Researcher: The target is a Cdc6 C-terminal domain-containing protein from Halobacteria, and the binder is a nanobody.

Target sequence: MQDELESLPTQSQLTLFSLLQLEAEGKTPCKRSDIYERYQLVANLIDTDIVSNRTIHDRISQLRLKGFIKHDERNDGIHGGSYYLYSLDIRQEIVENALQQSNARVSDLFEA

Starting design: QVQLVESGGGLVQAGGSLRLSCAASGSISSIYRMGWYRQAPGKQRELVAAIYSDGSTKYADSVKGRFTISRDNAKNTVYLQMNSLKPGDTAVYYCNLADFAGGLLWFYWGQGTQVTVSS

Modelled complex:
């Protein structure tokens, strides 16, 4: 589990960190668009490349298949379609520990 | 609780100048970065300028040479001097604080201040 987290590509780690922040703020379960909005702030803050919404959508799908995040399907009735709400599916401290040790860019998000 | 209070916005003619201020108060632990974002109608919020704890700065390409970010560490206040303003600078400007607390970065936002540049 932790080895798998540490080996994630940088952009997947930033996506996972974004969900971690939202969860610590009490803002999960949340939409994929909320994760992407937070991701853009995080990537900008540490001066990393900002990849497309489609790319982050794919990263979220991969993180879910690996068991790191989970989703619940919602339906807004006749006028809304189906959509998913996301939250962490592993303990916050496991994510924190793995991301702190992963690489120099991501470690900038944690206090030394 | 952390509070950010912006001031200095308003209406100005093209070529004019404005100076924005943002004072941060409350339970601030260890400031990593303070900065300014802006959002024009129908556009996504974008970074305008930032100043990091080590004093380094970052600017959007569209404002380089015209805008200057600075800070007063004693007052936890950041300033944005905006010169040679253009109609394209019209937006709501938001102060942003990234603060380290409890081992993580936390983001705080001001309520925003309107800047309108008339032609």
């Amino acid at each position: 589990m932790q080895d798998e987290l540490e080996s994630l590509p940088t952009q997947s780690q930033l996506t996972l960190f974004s969900l971690l922040q939202l969860e610590a703020e009490g803002k999960t379960p949340c939409k994929r668009s909320d994760i992407y909005e937070r991701y853009q702030l995080v990537a900008n803050l540490i001066d990393t490349d900002i990849v497309s919404n489609r790319t982050i959508h794919d990263r979220i799908s991969q993180l879910r298949l690996k068991g790191f995040i989970k989703h619940d399907e919602r339906n807004d009735g006749i006028h809304g379609g189906s959509y998913y709400l996301y939250s962490l599916d592993i303990r916050q401290e496991i994510v924190e520990n793995a991301l702190q040790q992963s690489n120099a860019r991501v470690s900038d998000l944690f206090e030394a | 609780q952390v509070q950010l209070v912006e001031s200095g916005g308003g209406l100005v003619q093209a070529g004019g100048s404005l100076r924005l201020s943002c004072a941060a108060s409350g339970s601030i632990s260890s400031i990593y970065r303070m900065g300014w974002y802006r959002q024009a109608p129908g556009k996504q919020r974008e970074l305008v300028a930032a100043i990091y704890s080590d004093g380094s700065t970052k600017y959007a390409d569209s404002v380089k040479g015209r805008f200057t970010i600075s800070r007063d560490n004693a007052k936890n206040t950041v300033y944005l001097q905006m010169n040679s303003l253009k109609p394209g600078d019209t937006a709501v400007y938001y102060c942003n604080l990234a603060d380290f607390a409890g081992g993580l970065l936390w983001f705080y936002w001001g309520q925003g201040t309107q800047v309108t540049v008339s032609s």

How does this design sit on the target?

Modeller: The structures and binding outcomes are all predictions, with no affinity measurements behind them. Numbering is sequential along each chain, with no antibody scheme.

The nanobody gathers around the target helix bearing L41, N44 and L45. Its framework residues Y37, L47 and W109 cover target L41 and N44, while all three CDR loops meet target L45. CDR3 also reaches target Q21, A24, E25 and the tail from L109 to E111.

Researcher: Taking that as the parent, what does K58->I do?

Modeller: It is predicted to diminish binding sharply. K58, in CDR2, forms a salt bridge with target D47, which isoleucine cannot make, and the variant has no reliable placement. This particular parent may depend on that charge pair, so it keeps K58.

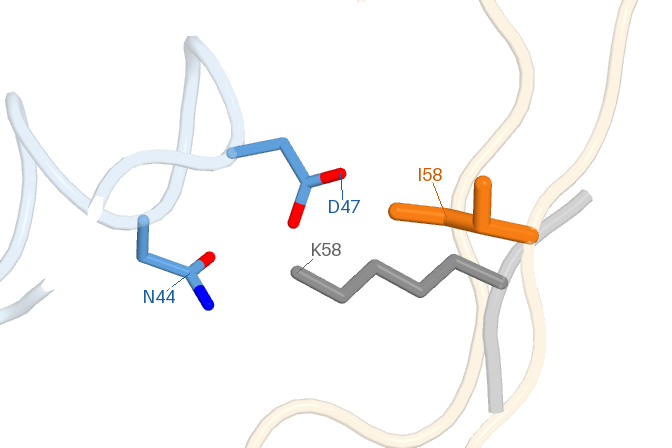
K58->I beside target N44 and D47, with the old side chain gray, the new one orange and target residues blue. Here and below, any dashes link polar atoms that lie close in one sampled model; only those that persist from model to model count as bonds in the text.

Researcher: What about R33->W + G103->H?

Modeller: This variant far outperforms the parent in silico. In CDR1, W33 gives up arginine's hydrogen bond to target N44 and lies against both N44 and L45. In CDR3, G103 only grazes the target's tail, whereas H103 contacts target E96 and hydrogen-bonds to it. Binder Y32 gains a hydrogen bond to the target L45 backbone, though some CDR3 packing goes. Broad aromatic packing and a new polar anchor could both help, but their shares can't be separated. This becomes the parent.

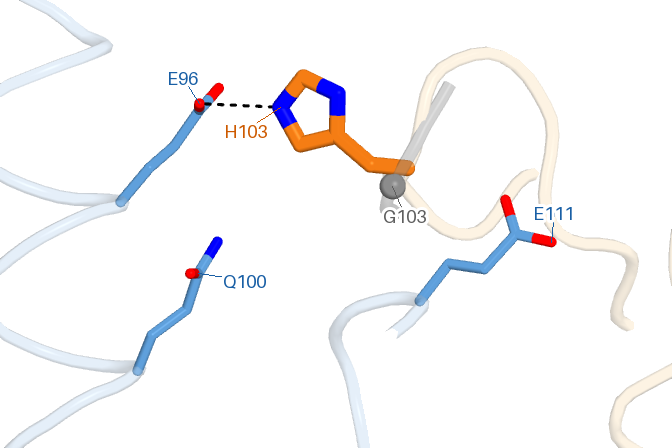
G103->H with target E96, Q100 and E111.

Researcher: And H103->D on that parent?

Modeller: It underperforms badly in silico. The histidine that bonds to target E96 is gone, and no convincing complex emerges. Aspartate probably suits this spot poorly because it brings negative charge toward a glutamate.

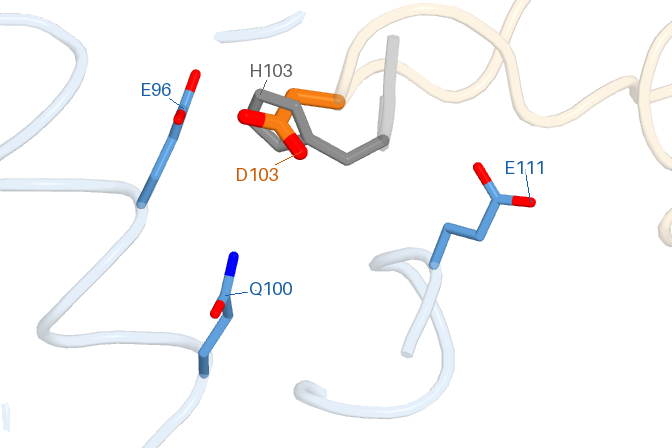
H103->D laid onto the parent's pose, with target E96, Q100 and E111.

Researcher: How does S30->Y + Y52->F fare?

Modeller: The pair is predicted to diminish binding greatly. In CDR1, S30 merely brushes target E111, while Y30 rests on A112. In CDR2, F52 touches target L45 but lacks the hydroxyl that bonds to its backbone. Binder Y32 and H103 lose their hydrogen bonds too. New CDR3 packing apparently cannot compensate, though neither mutation can be blamed alone.

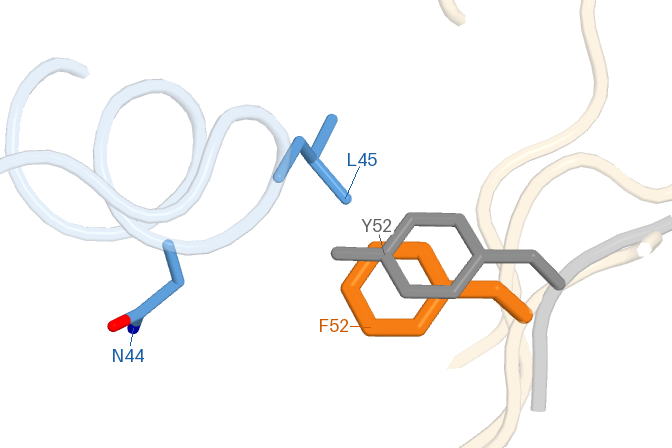
Y52->F with target N44 and L45.

Researcher: What happens with Y52->I + L105->N?

Modeller: In silico, it underperforms by a wide margin. In the parent, Y52 bonds to the target L45 backbone, and CDR3's L105 leans on target L109 while its backbone bonds to Q21. The variant's position is uncertain, so I can only infer a cost from losing a hydroxyl and making a hydrophobic contact polar.

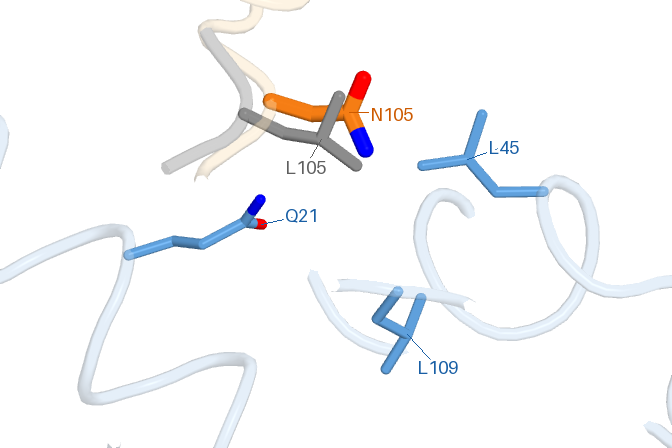
L105->N with target Q21, L45 and L109.

Researcher: And W33->Y + H103->A?

Modeller: Predicted binding is greatly diminished, with no dependable pose. Tyrosine offers target N44 and L45 a smaller ring than tryptophan, and alanine cannot keep histidine's hydrogen bond to target E96. Either change could be responsible.

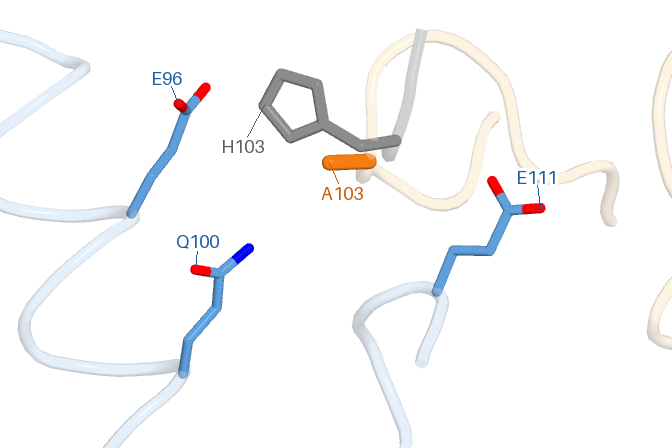
H103->A with target E96, Q100 and E111.

Researcher: What does A98->Q do?

Modeller: It heavily underperforms the parent in silico. A98, in CDR3, sits just within reach of target L45, and the variant cannot be placed with confidence. There may be too little room for a longer, polar side chain beside that leucine.

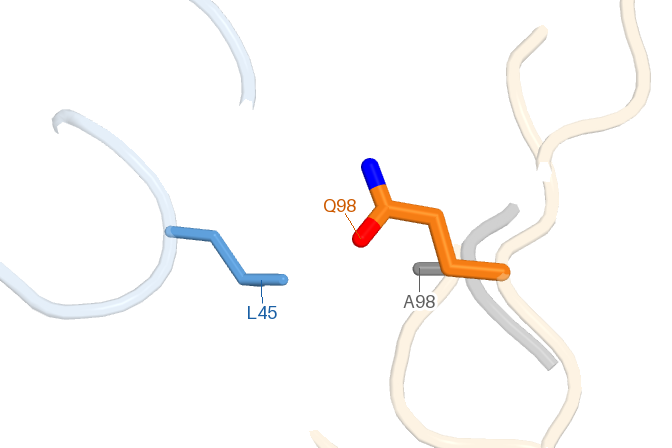
A98->Q with target L45.

Researcher: What about Y52->I alone?

Modeller: That is predicted to diminish binding. Tyrosine's hydrogen bond to the target L45 backbone disappears, I52 finds no lasting contact, and binder Y32 stops packing against L45. The shorter, branched side chain seems unable to reach the helix.

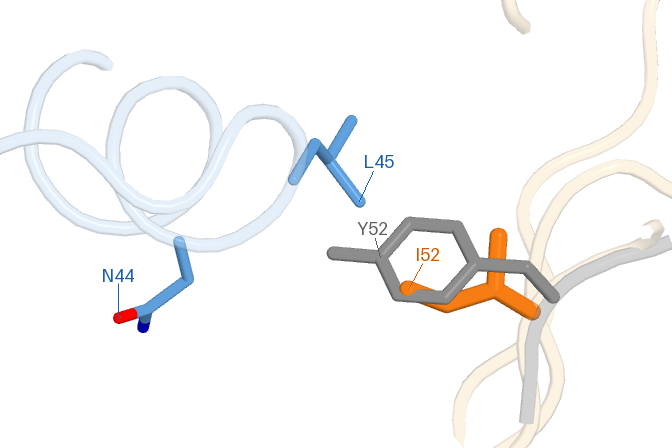
Y52->I with target N44 and L45.

Researcher: And Y52->V + L104->R?

Modeller: The variant underperforms in silico. V52 loses tyrosine's hold on target L45. In CDR3, R104 trades leucine's packing against target F110 for a salt bridge with E96, while binder H103 loses its hydrogen bond to that glutamate. The two may compete for one partner, but the loss of Y52 could also explain the result.

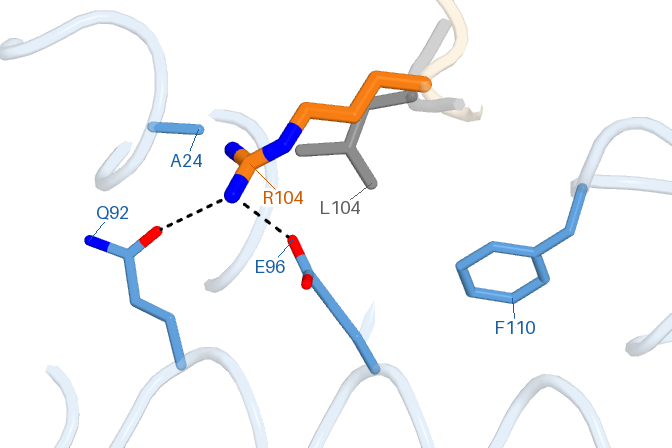
L104->R with target A24, Q92, E96 and F110.

Researcher: How does K58->I behave in the parent carrying W33 and H103?

Modeller: Here it is predicted to boost binding. K58's salt bridge with target D47 and hydrogen bond to the N44 backbone are lost, but I58 still lies against D47, and binder S30 gains a hydrogen bond to target E111. The contacts don't fully explain the reversal. Perhaps this parent is anchored well enough elsewhere to spare the charge pair. I58 joins W33 and H103 in the new parent.

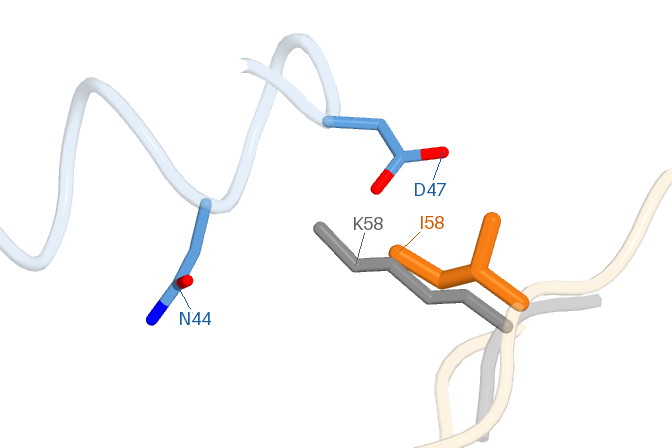
K58->I with target N44 and D47.

Researcher: What does G102->F do there?

Modeller: It underperforms the new parent in silico. G102, in CDR3, skims target E111, and the phenylalanine finds no stable partner. Binder A98 and L104 gain packing, but S30 loses its bond to target E111. Glycine's flexibility may help shape this loop.

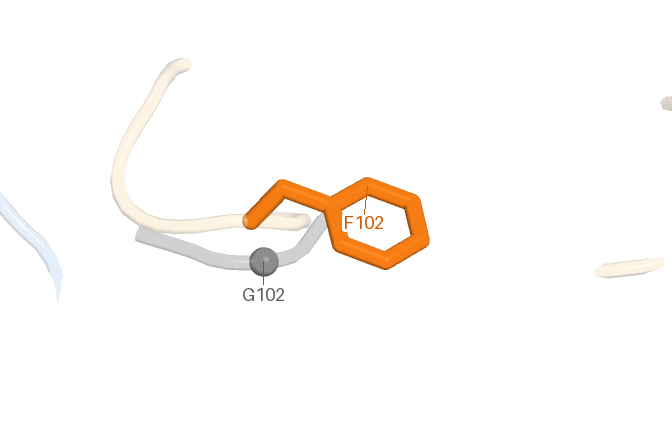
G102->F, with no target residue close enough to be drawn.

Researcher: And L105->F + F107->L, both in CDR3?

Modeller: Together they are predicted to diminish binding severely. F105 keeps the backbone bond to target Q21 and adds packing against F17, Q21, L45 and L109. L107 retains phenylalanine's contacts with target R38 and L41 but loses L45. The ring may matter more at binder position 107, or its bulk at 105 may strain the loop.

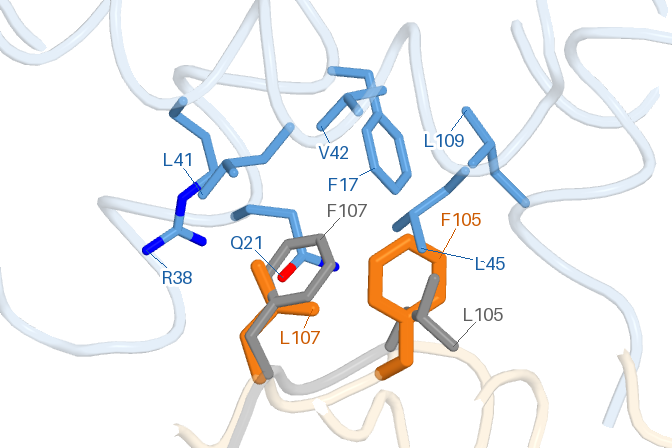
L105->F + F107->L with target F17, Q21, R38, L41, L45 and L109.

Researcher: How about H103->F + F107->L?

Modeller: It underperforms greatly in silico and has no well-defined pose. Phenylalanine cannot reproduce H103's hydrogen bond to target E96, and leucine has less surface than F107 to spread over target R38, L41 and L45. Both losses plausibly contribute.

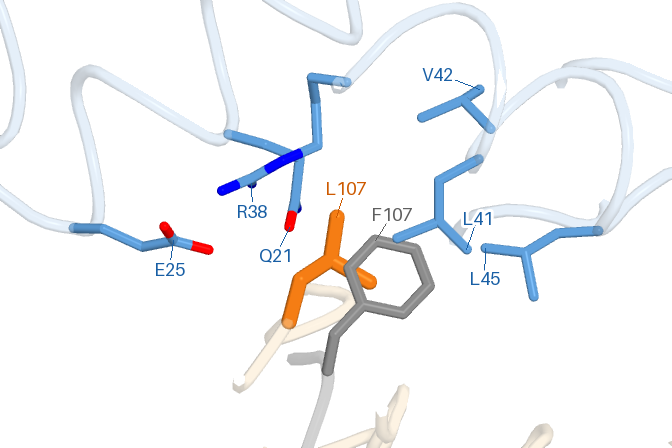
F107->L with target Q21, E25, R38, L41, V42 and L45.

Researcher: What comes of S30->D + Y32->D in CDR1?

Modeller: Binding is predicted to diminish steeply. In the parent, S30 bonds to target E111, while Y32 bonds to the target L45 backbone and nestles against L45 and L109. No trustworthy pose results. The aspartates may be repelled by target D108 and E111, besides giving up the aromatic packing.

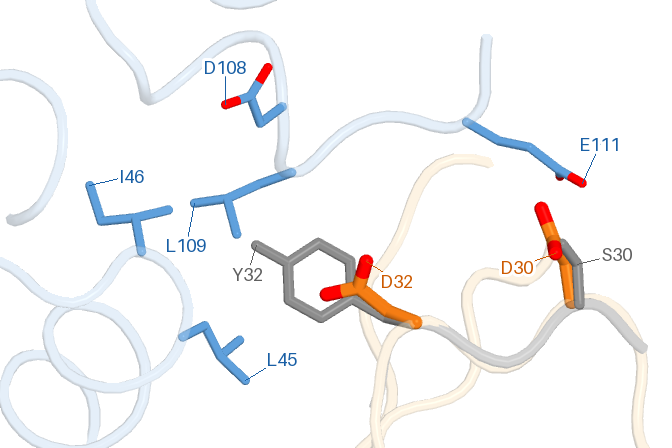
S30->D + Y32->D laid onto the parent's pose, with target L45, I46, D108, L109 and E111.

Researcher: And L104->S?

Modeller: The variant falls far short of the parent in silico. Leucine rests against target F110, whereas serine only grazes A24, and binder S30's bond to target E111 is lost. This suggests that a hydrophobic side chain here helps hold the target's tail.

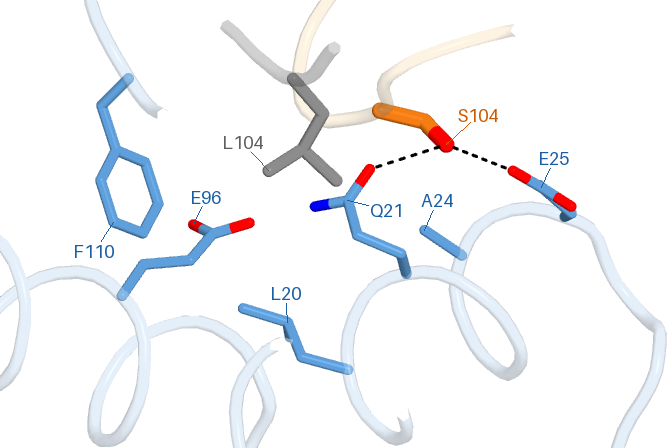
L104->S with target L20, Q21, A24, E25, E96 and F110.

Researcher: What about S30->I + Y32->S?

Modeller: They are predicted to diminish binding strongly, leaving no clear placement. Isoleucine lacks the hydroxyl that S30 can offer target E111, and serine is probably too short to span target L45 and L109 as Y32 does. So changing this pair can be costly even without adding charge.

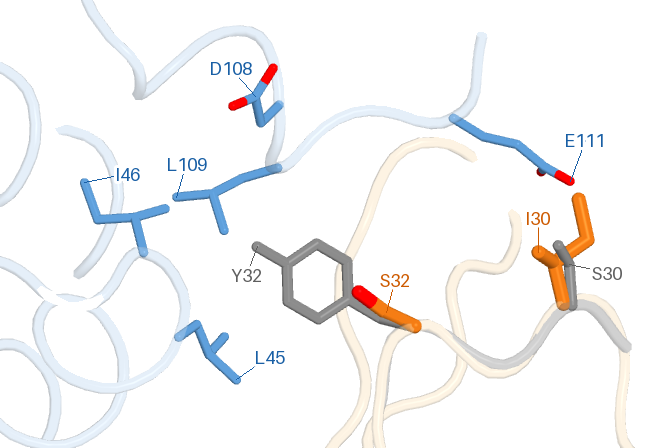
S30->I + Y32->S laid onto the parent's pose, with target L45, I46, D108, L109 and E111.

Researcher: How does L104->Y compare with the parent?

Modeller: It underperforms in silico. Tyrosine leaves leucine's partner, target F110, to lie against L20, A24 and E96 and hydrogen-bond to Q92 and E96. Those added contacts don't explain a decline. Possibly the F110 contact is worth more than polar bonds that must compete with water.

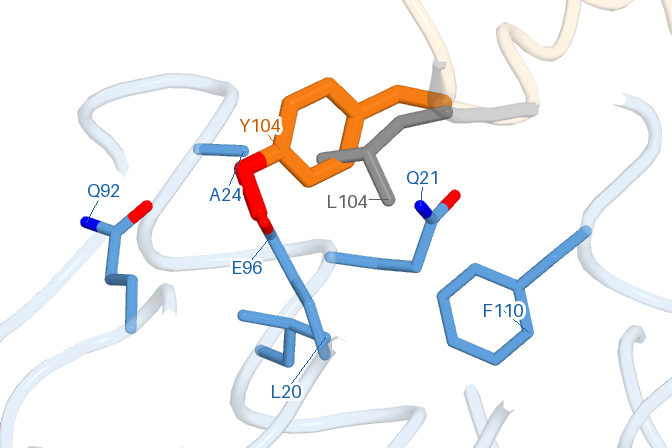
L104->Y with target L20, Q21, A24, Q92, E96 and F110.

Researcher: And Y32->T + F107->H?

Modeller: Predicted binding diminishes markedly, a large drop with no credible pose. Both parent rings touch target L45, with Y32 also bonding to its backbone. Threonine is much shorter and histidine smaller and more polar, so the pair probably weakens the cover around that leucine.

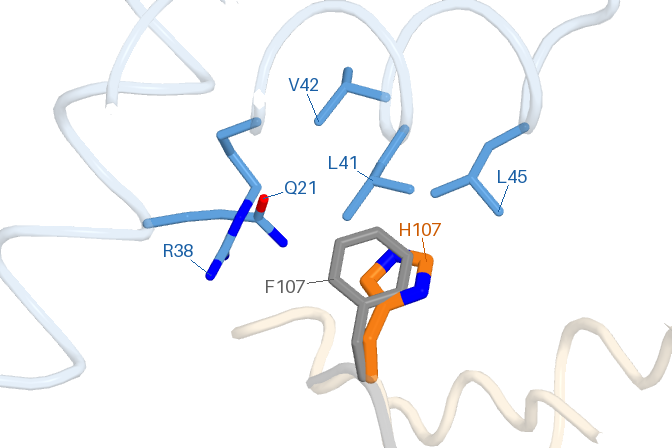
F107->H laid onto the parent's pose, with target Q21, R38, L41, V42 and L45.

Researcher: Which design is best overall?

Modeller: The one carrying R33->W + K58->I + G103->H, which far outperforms the start in silico and has a confidently predicted interface.

Final design: QVQLVESGGGLVQAGGSLRLSCAASGSISSIYWMGWYRQAPGKQRELVAAIYSDGSTIYADSVKGRFTISRDNAKNTVYLQMNSLKPGDTAVYYCNLADFAGHLLWFYWGQGTQVTVSS

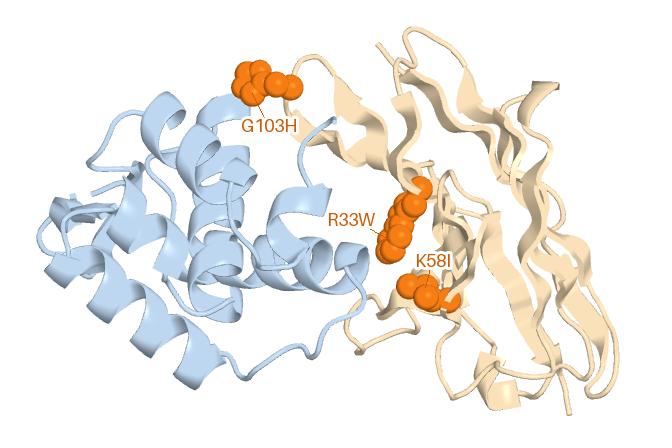
The whole final complex, with the target pale blue, the binder pale orange and the side chains that differ from the start as orange spheres.

Researcher: What does this target want from a binder?

Modeller: The predictions favor aromatic side chains around target L41, N44 and L45, supplied by binder Y32, W33, Y52 and F107, with framework Y37 and W109. Tyrosine suits binder positions 32 and 52 because it can both pack and bond to the target backbone. Of these rings, only Y52 is examined through a lone mutation.

At the target's tail, they favor hydrophobic contact from binder F100 and L104, with S30 as a small hydrogen-bond partner for target E111. Binder position 103 appears to want a donor such as histidine for target E96. Isoleucine at binder position 58 is favored with W33 and H103 present, but not in the starting design.

They disfavor aspartates near the target's acidic residues, bulky replacements for binder A98 or G102, shrinking the rings around target L45, and trading binder L104 for a more polar side chain, even one that makes more contacts.